The surface this nanobody covers on the energy transducer TonB from Achromobacter pestifer is made of strands, a neighbouring helix and the loop that follows it. It offers a mix of charged side chains, nonpolar patches and exposed backbone.

The target sequence is MAYAGQVKARIETALSTLDDTVTQRLRAAEPQAGAAQSWVARVWVDRHGTLSGLELDEQAGSAVERELRALLVGMPIGESPPEKLRLPIIMRLDWTEAPPPGNAEGTPPVVPH

The nanobody starts as EVQLAESGGGLVEPGGSLRLSCAASGRGVIFDYMGWGRQAPGKQRELVATINLGGIAYYVDSVKGRFTISRDNAKNTVYLQMNSLKPEDTAVYYCNANASRRGEPPEESWGQGTQVTVSS

The predicted pose of the binder on its target:
């Protein structure tokens, strides 16, 4: 499973570096607000080492799946898969957004322009 | 069945520019990423640039800074703006698309190709 672990790590690295806009869309798409963000995913990688497909279990909701596909599919993994790799790879993906500030007072004002 | 329609090739002097276009169609598929490959005479086909649904682009080093890939998701159309063209860019350029249906392996498709020639 060494290759599958590399794919998972690459995906979770990408999930850990999301900008605020993508983070807000994922948060809004999650069916249970405030729950830990964890998904069971089916992942395909092509012979060039590119993430070629991604599906989640239906309980994650189609909006979350669409956001993750738009973000992740087309991403290079780095190494080509072994020829005997079974596809799809089934994995659990964990996403932990940055914890909120301990005191959220003084939210910066939104400046027009 | 996926169909890809390329256009925009031609003859241009070194330092010139060309813009390639490719429209993709297929019943019941999502084009998660689209891109361009090229095949120079006597060489293997290579991927040049890809762009996913989210607009994230990837390039081979030889074209970075000179080529820009973009897509119109409403039209399933991908574009390659090629600037600062060199004789080494001479090749047949092929549209590439990754099409998927839920529950099925993704399917890679290639277009018929459009000739780009950079010559003084």
């Amino acid at each position: 499973m060494a290759y599958a672990g590399q794919v998972k790590a690459r995906i979770e690295t990408a999930l850990s570096t999301l900008d605020d806009t993508v983070t807000q869309r994922l948060r809004a798409a999650e069916p249970q607000a405030g729950a830990a963000q964890s998904w069971v995913a089916r992942v395909w990688v092509d012979r060039h080492g590119t993430l070629s497909g991604l599906e989640l279990d239906e309980q994650a909701g189609s909006a979350v799946e669409r956001e993750l596909r738009a973000l992740l599919v087309g991403m290079p993994i780095g190494e080509s898969p072994p020829e005997k790799l079974r596809l799809p790879i089934i994995m659990r993906l964990d996403w932990t957004e940055a914890p909120p500030p301990g005191n959220a007072e003084g939210t910066p004002p939104v400046v027009p322009h | 069945e996926v169909q890809l329609a390329e256009s925009g090739g031609g003859l241009v002097e070194p330092g010139g520019s060309l813009r390639l276009s490719c429209a993709a169609s297929g019943r019941g598929v999502i084009f998660d990423y689209m891109g361009w490959g090229r095949q120079a005479p006597g060489k293997q086909r290579e991927l040049v640039a890809t762009i996913n649904l989210g607009g994230i682009a990837y390039y081979v080093d030889s074209v970075k800074g000179r080529f820009t890939i973009s897509r119109d998701n409403a039209k399933n159309t991908v574009y390659l703006q090629m600037n600062s063209l060199k004789p080494e860019d001479t090749a047949v350029y092929y549209c590439n698309a990754n099409a998927s249906r839920r529950g099925e392996p993704p399917e890679e498709s290639w277009g018929q190709g459009t000739q780009v020639t950079v010559s003084s």

Numbering is sequential along each chain, without an antibody scheme. The binder's CDR1 and CDR2 loops lie mainly over target residues R69 to P76, while CDR3 reaches across the strands bearing W44, S52 and E55. All the structures and binding effects we discuss are computed, and would need testing in the laboratory.

We begin with S100R in CDR3, which leaves predicted affinity about the same. Serine hydrogen-bonds to target R69, whereas arginine forms a salt bridge with target E55 but brings its positive charge close to R69. Gain and cost may cancel, and we keep the starting design.

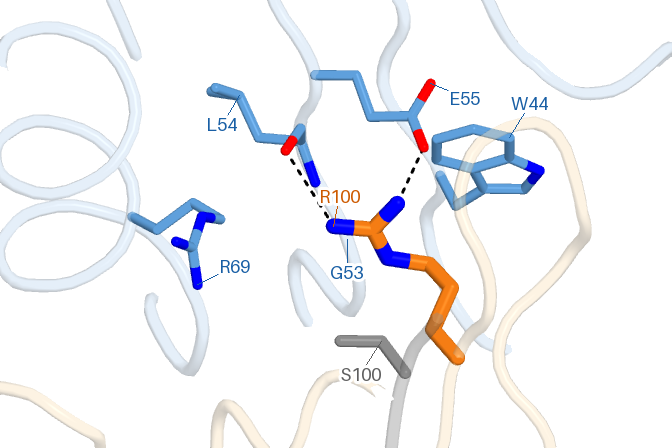
S100R is shown near target E55 and R69, with the old side chain gray, the new one orange and target residues blue. Here and below, any dashes link polar atoms that lie close in one sampled model; the text goes by what most predictions agree on, which may be fewer bonds.

Y33K, in CDR1, ranks about level with the start and is not kept. Tyrosine hydrogen-bonds to target D46 and rests against target T50, S52, V73 and G74. Lysine retains only the G74 contact, and binder N98 and S100 lose their hydrogen bonds too. The contacts do not explain why this costs so little.

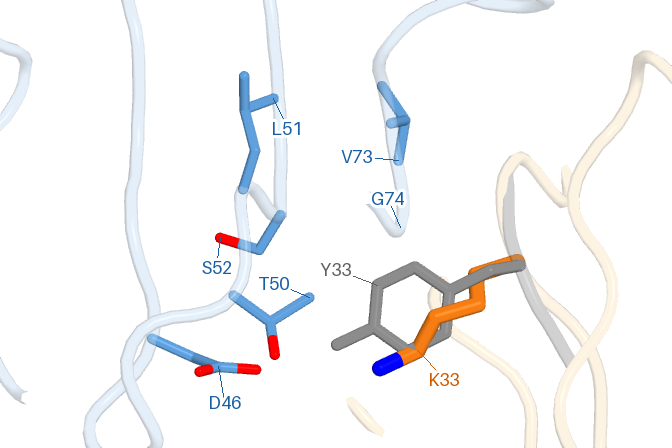
Y33K sits among target D46, S52, V73 and G74.

With N52D in CDR2, predicted affinity decreases sharply. Asparagine hydrogen-bonds to the backbone of target A70 and V73, while the variant has no reliable binding pose. Aspartate has a similar shape but cannot donate hydrogen bonds, and its charge probably sits badly beside backbone carbonyls.

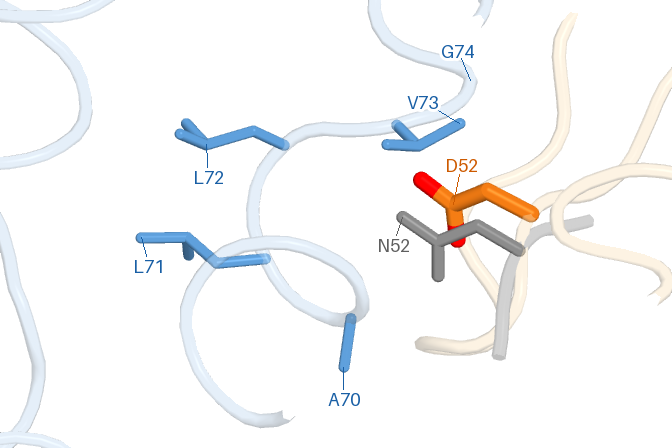
N52D appears beside target A70 and V73.

R102L, in CDR3, scores far below the start. Arginine lies against target E55, hydrogen-bonds to the L56 backbone and forms a salt bridge with E65, despite the like charge of target R42 nearby. Leucine can supply neither polar interaction, which may be why this binder cannot be placed with confidence.

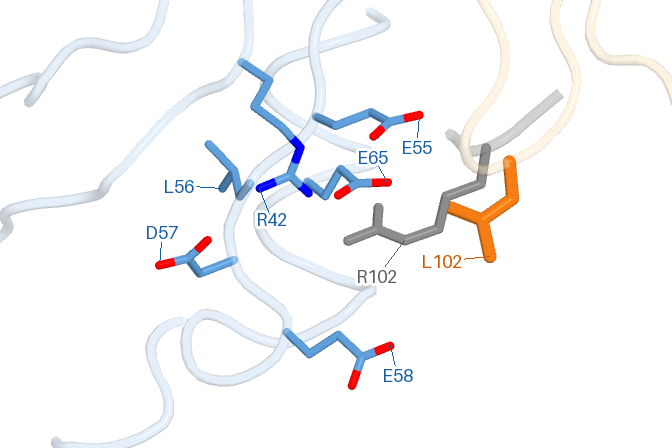
R102L is drawn with target E55, L56 and E65.

Y58N, in CDR2, makes little difference to the ranking and is set aside. Tyrosine covers target M75 and P76, while the shorter asparagine reaches only P76. The M75 contact seems dispensable here.

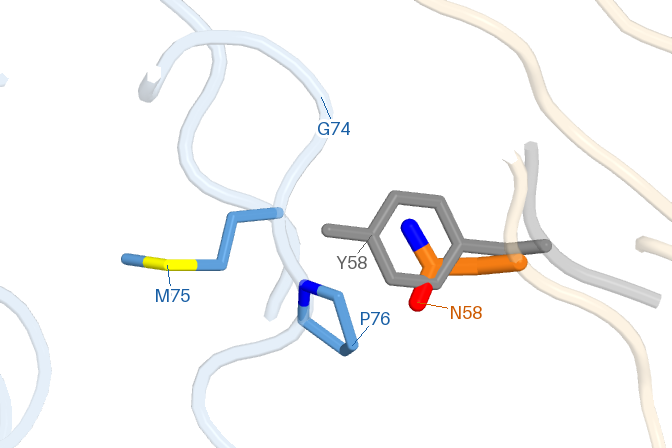
Y58N faces target M75 and P76.

When we make P106S in CDR3, the modelled interface deteriorates severely. Proline nestles against target W44 and S52, and with serine no convincing pose emerges. A small polar side chain may be a poor substitute in this part of the loop, beside an aromatic ring.

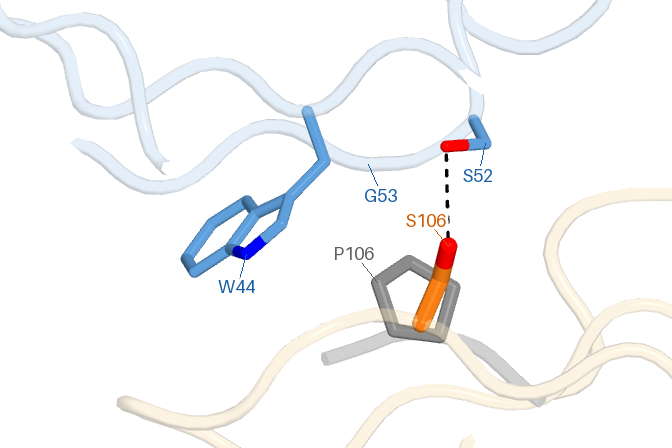
P106S lies near target W44 and S52.

E104L, also in CDR3, scores about the same as the start and is not adopted. Either side chain only grazes target W44 and E55. Binder Y58 gains contact with target G74, and binder N98 with target S52, without evident benefit.

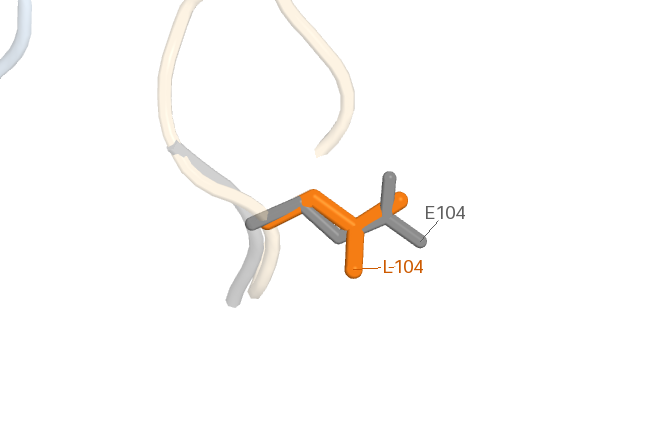
E104L is shown with no target residue close enough to draw.

R102D ranks far lower than the start, with no dependable pose. It replaces the long, positive partner of target E65 with a short acid. Repulsion from target E55 and E65 is plausible, but neutral leucine also fares badly, so losing arginine's interactions may be enough.

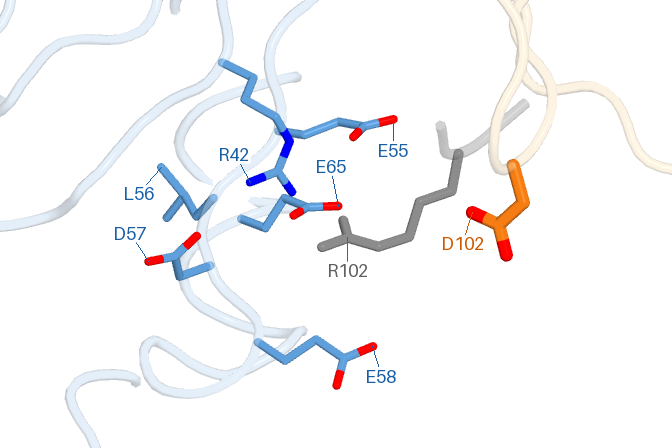
R102D appears with target R42, E55 and E65.

The next variant combines I30R in CDR1 with R101P and R102L in CDR3, and predicted affinity decreases steeply. Binder I30 and R101 only brush target R69 and E55, respectively, and the variant's placement is uncertain. R102L alone already causes a large loss, so we cannot judge the other two changes.

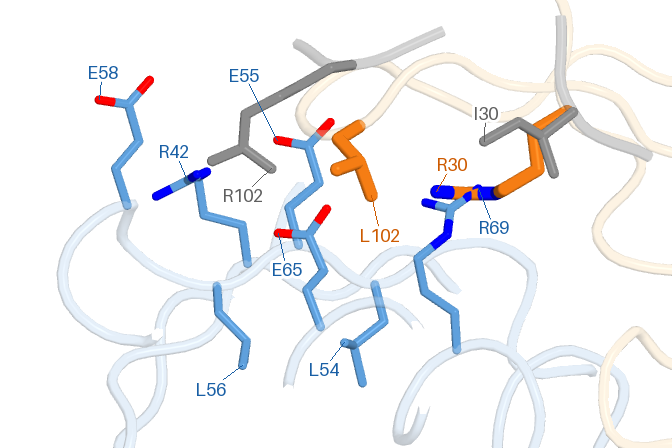
R102L and I30R are drawn with target E55, E65 and R69.

With P106L, the modelled interface improves. Leucine gives up proline's contacts and makes no lasting ones itself. Instead, binder P105 takes over target W44 and S52, and binder E107 forms a salt bridge with target R47. Meanwhile, binder L53 and G54 lose their hold on target A70, and binder N98 its hydrogen bond to target S52. Leucine may support a loop arrangement that serine cannot. This becomes the best design so far.

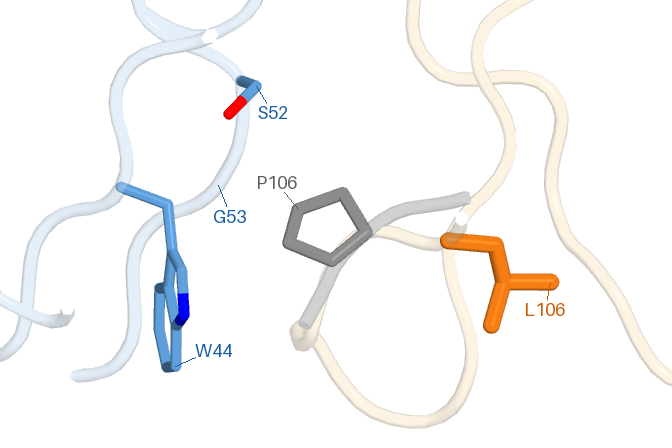
P106L is shown beside target W44 and S52.

Adding E104G gives a variant that scores far below that design and lacks a trustworthy pose. With L106 present, binder E104 rests on target W44. Glycine removes that side chain and may also leave CDR3 too flexible.

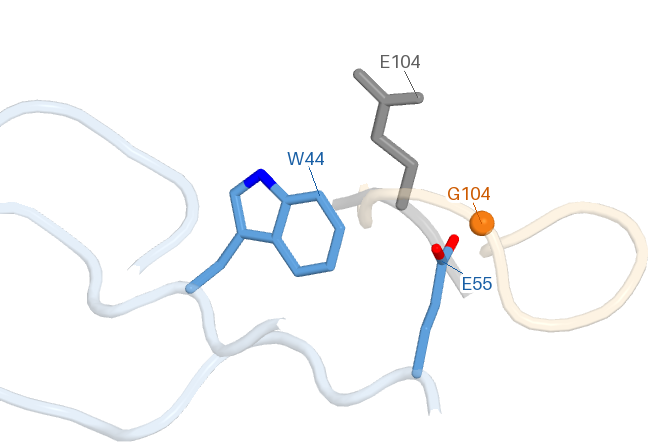
E104G sits near target W44 and E55.

Back in CDR2, N52F ranks far lower than the best design so far. Phenylalanine cannot reproduce the hydrogen bonds to the backbone of target A70 and V73, and its ring may be too bulky here. No reliable pose is available to check this.

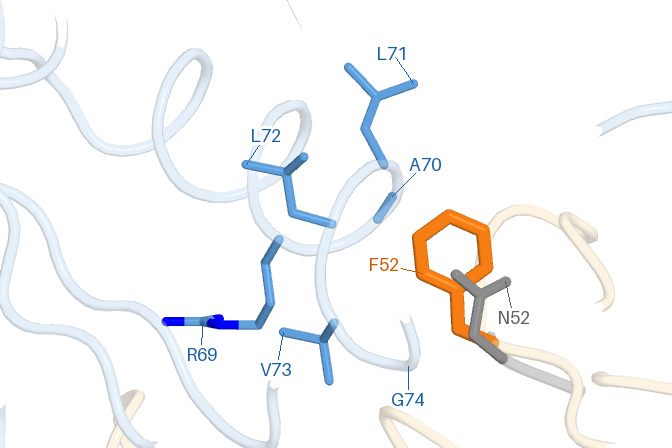
N52F is drawn with target A70, L71 and V73.

With D32K in CDR1, the modelled interface deteriorates greatly, and the pose becomes uncertain. In the best design so far, aspartate touches target V73, and in the starting design it also pairs with target R69. Lysine may be unwelcome so near that positive charge.

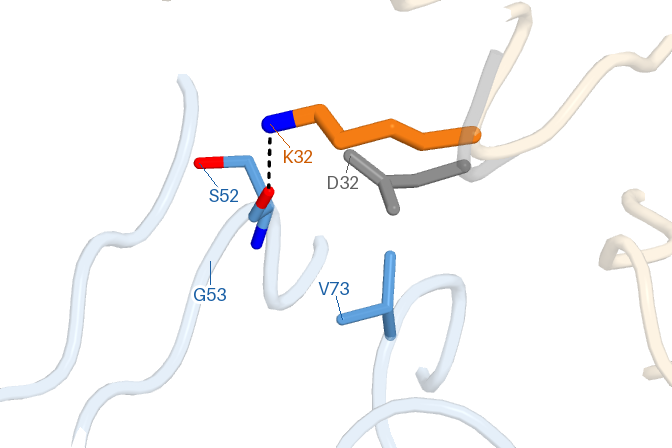
D32K appears near target S52 and V73.

G54F, in CDR2, brings a large decrease in predicted affinity. Glycine only skims target A70 at this stage, yet with phenylalanine the binder finds no clear placement. The loop may need glycine's small size or its backbone freedom.

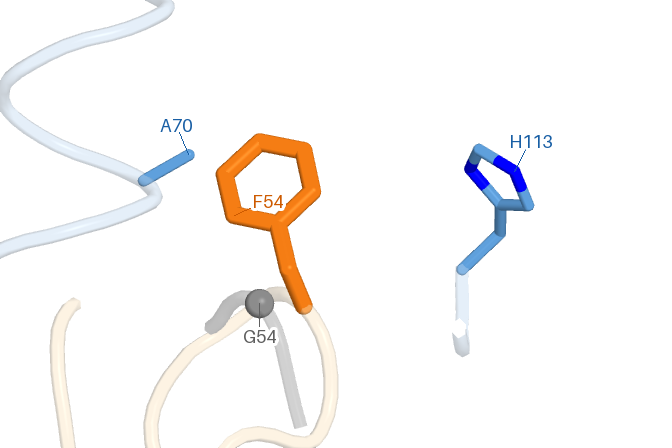
G54F is shown with target A70 and H113.

Together, the CDR2 changes N52G, G54L and Y58N score far below the best design so far, again without a reliable pose. They remove the amide that bonds to target A70 and V73, add bulk near A70 and take away the ring over target M75 and P76. Y58N alone is tolerated in the starting design, so suspicion falls on the other two, though we cannot separate them.

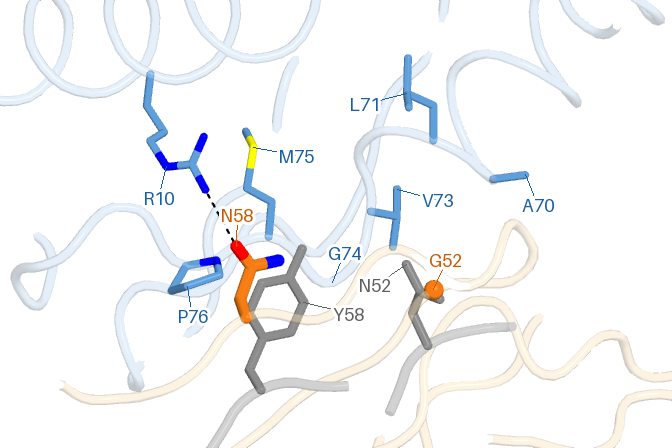
Y58N and N52G appear with target A70, V73, M75 and P76.

With N52T, predicted affinity increases. Threonine keeps the hydrogen bond to the target A70 backbone, loses the one to V73 and settles against G74. Binder T50 also meets target G74, and binder L53 and G54 regain their contacts with target A70, although the salt bridge from binder E107 to target R47 goes. A compact, neutral hydrogen-bond donor seems to seat CDR2 well. We carry N52T forward alongside P106L.

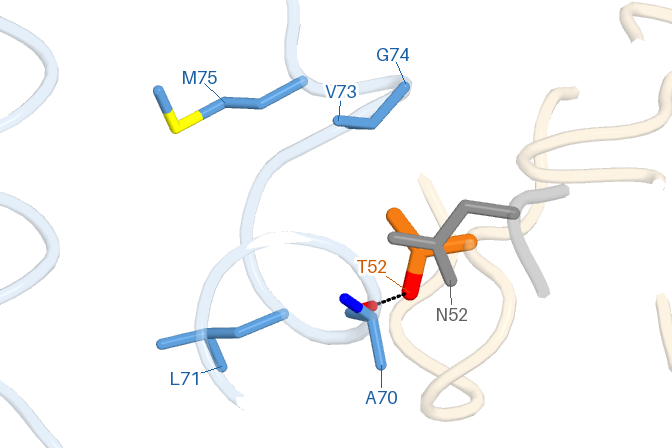
N52T lies beside target A70, V73 and G74.

Combining S100G, E104R and L106P in CDR3 gives a variant that ranks higher than the best design so far. Where serine has no persistent contact, G100 hydrogen-bonds through its backbone to target R69. R104 only grazes target W44 and E55, whereas glutamate rests on W44. The restored P106 reclaims target W44 and S52 from binder P105.

In CDR2, binder T50 trades its packing on target G74 for a hydrogen bond to that residue's backbone, while binder T52 and Y58 add contacts with target L71 and G74, respectively. We keep all three changes, but cannot credit any one of them.

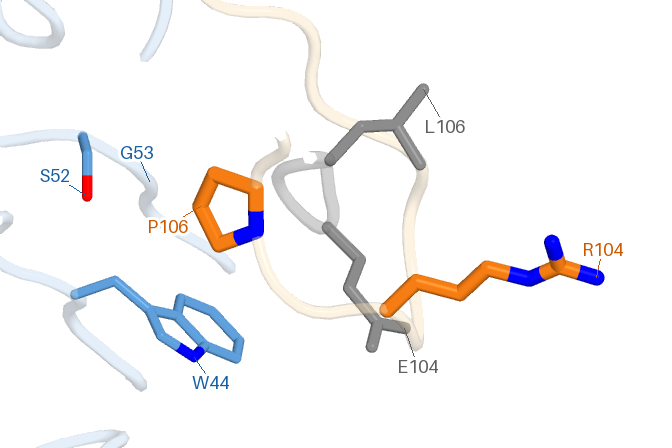
E104R and L106P are drawn with target W44, S52 and G53.

This is the best design overall, differing from the start by N52T, S100G and E104R. It ranks far higher than the starting nanobody, and its interface is predicted with confidence.

Its sequence is EVQLAESGGGLVEPGGSLRLSCAASGRGVIFDYMGWGRQAPGKQRELVATITLGGIAYYVDSVKGRFTISRDNAKNTVYLQMNSLKPEDTAVYYCNANAGRRGRPPEESWGQGTQVTVSS

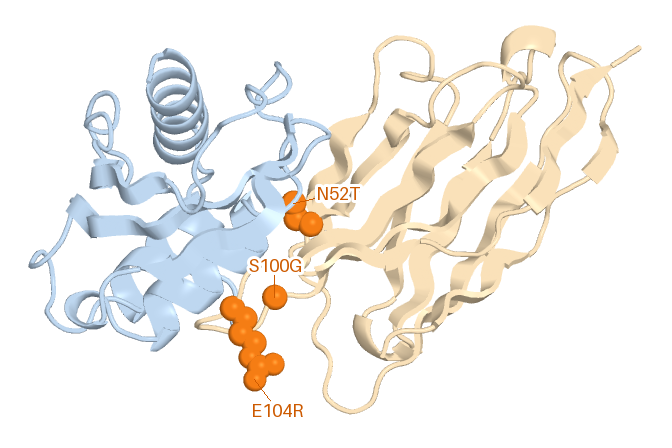
The whole complex shows the target in pale blue and the binder in pale orange, with side chains that differ from the start as orange spheres.

So what does this target want from a binder? The predictions favor a CDR2 that fits closely against the target backbone from A70 to G74, with a small, neutral hydrogen-bond donor at binder position 52, preferably threonine, and glycine at 54. They also favor aspartate at binder position 32, facing target R69, and arginine at 102, reaching target E65 and the L56 backbone. Target W44 and S52 are covered by a CDR3 proline in each leading design, and binder position 106 accepts the nonpolar proline or leucine. The binder's tyrosines at 33 and 58 make broad contact, yet each tolerates the one replacement tried.

The changes to avoid in the binder, by these predictions, are an acid or a bulky ring at 52, a large side chain at 54, charge reversal at 32, loss of arginine at 102, serine at 106 and, at least alongside L106, glycine at 104.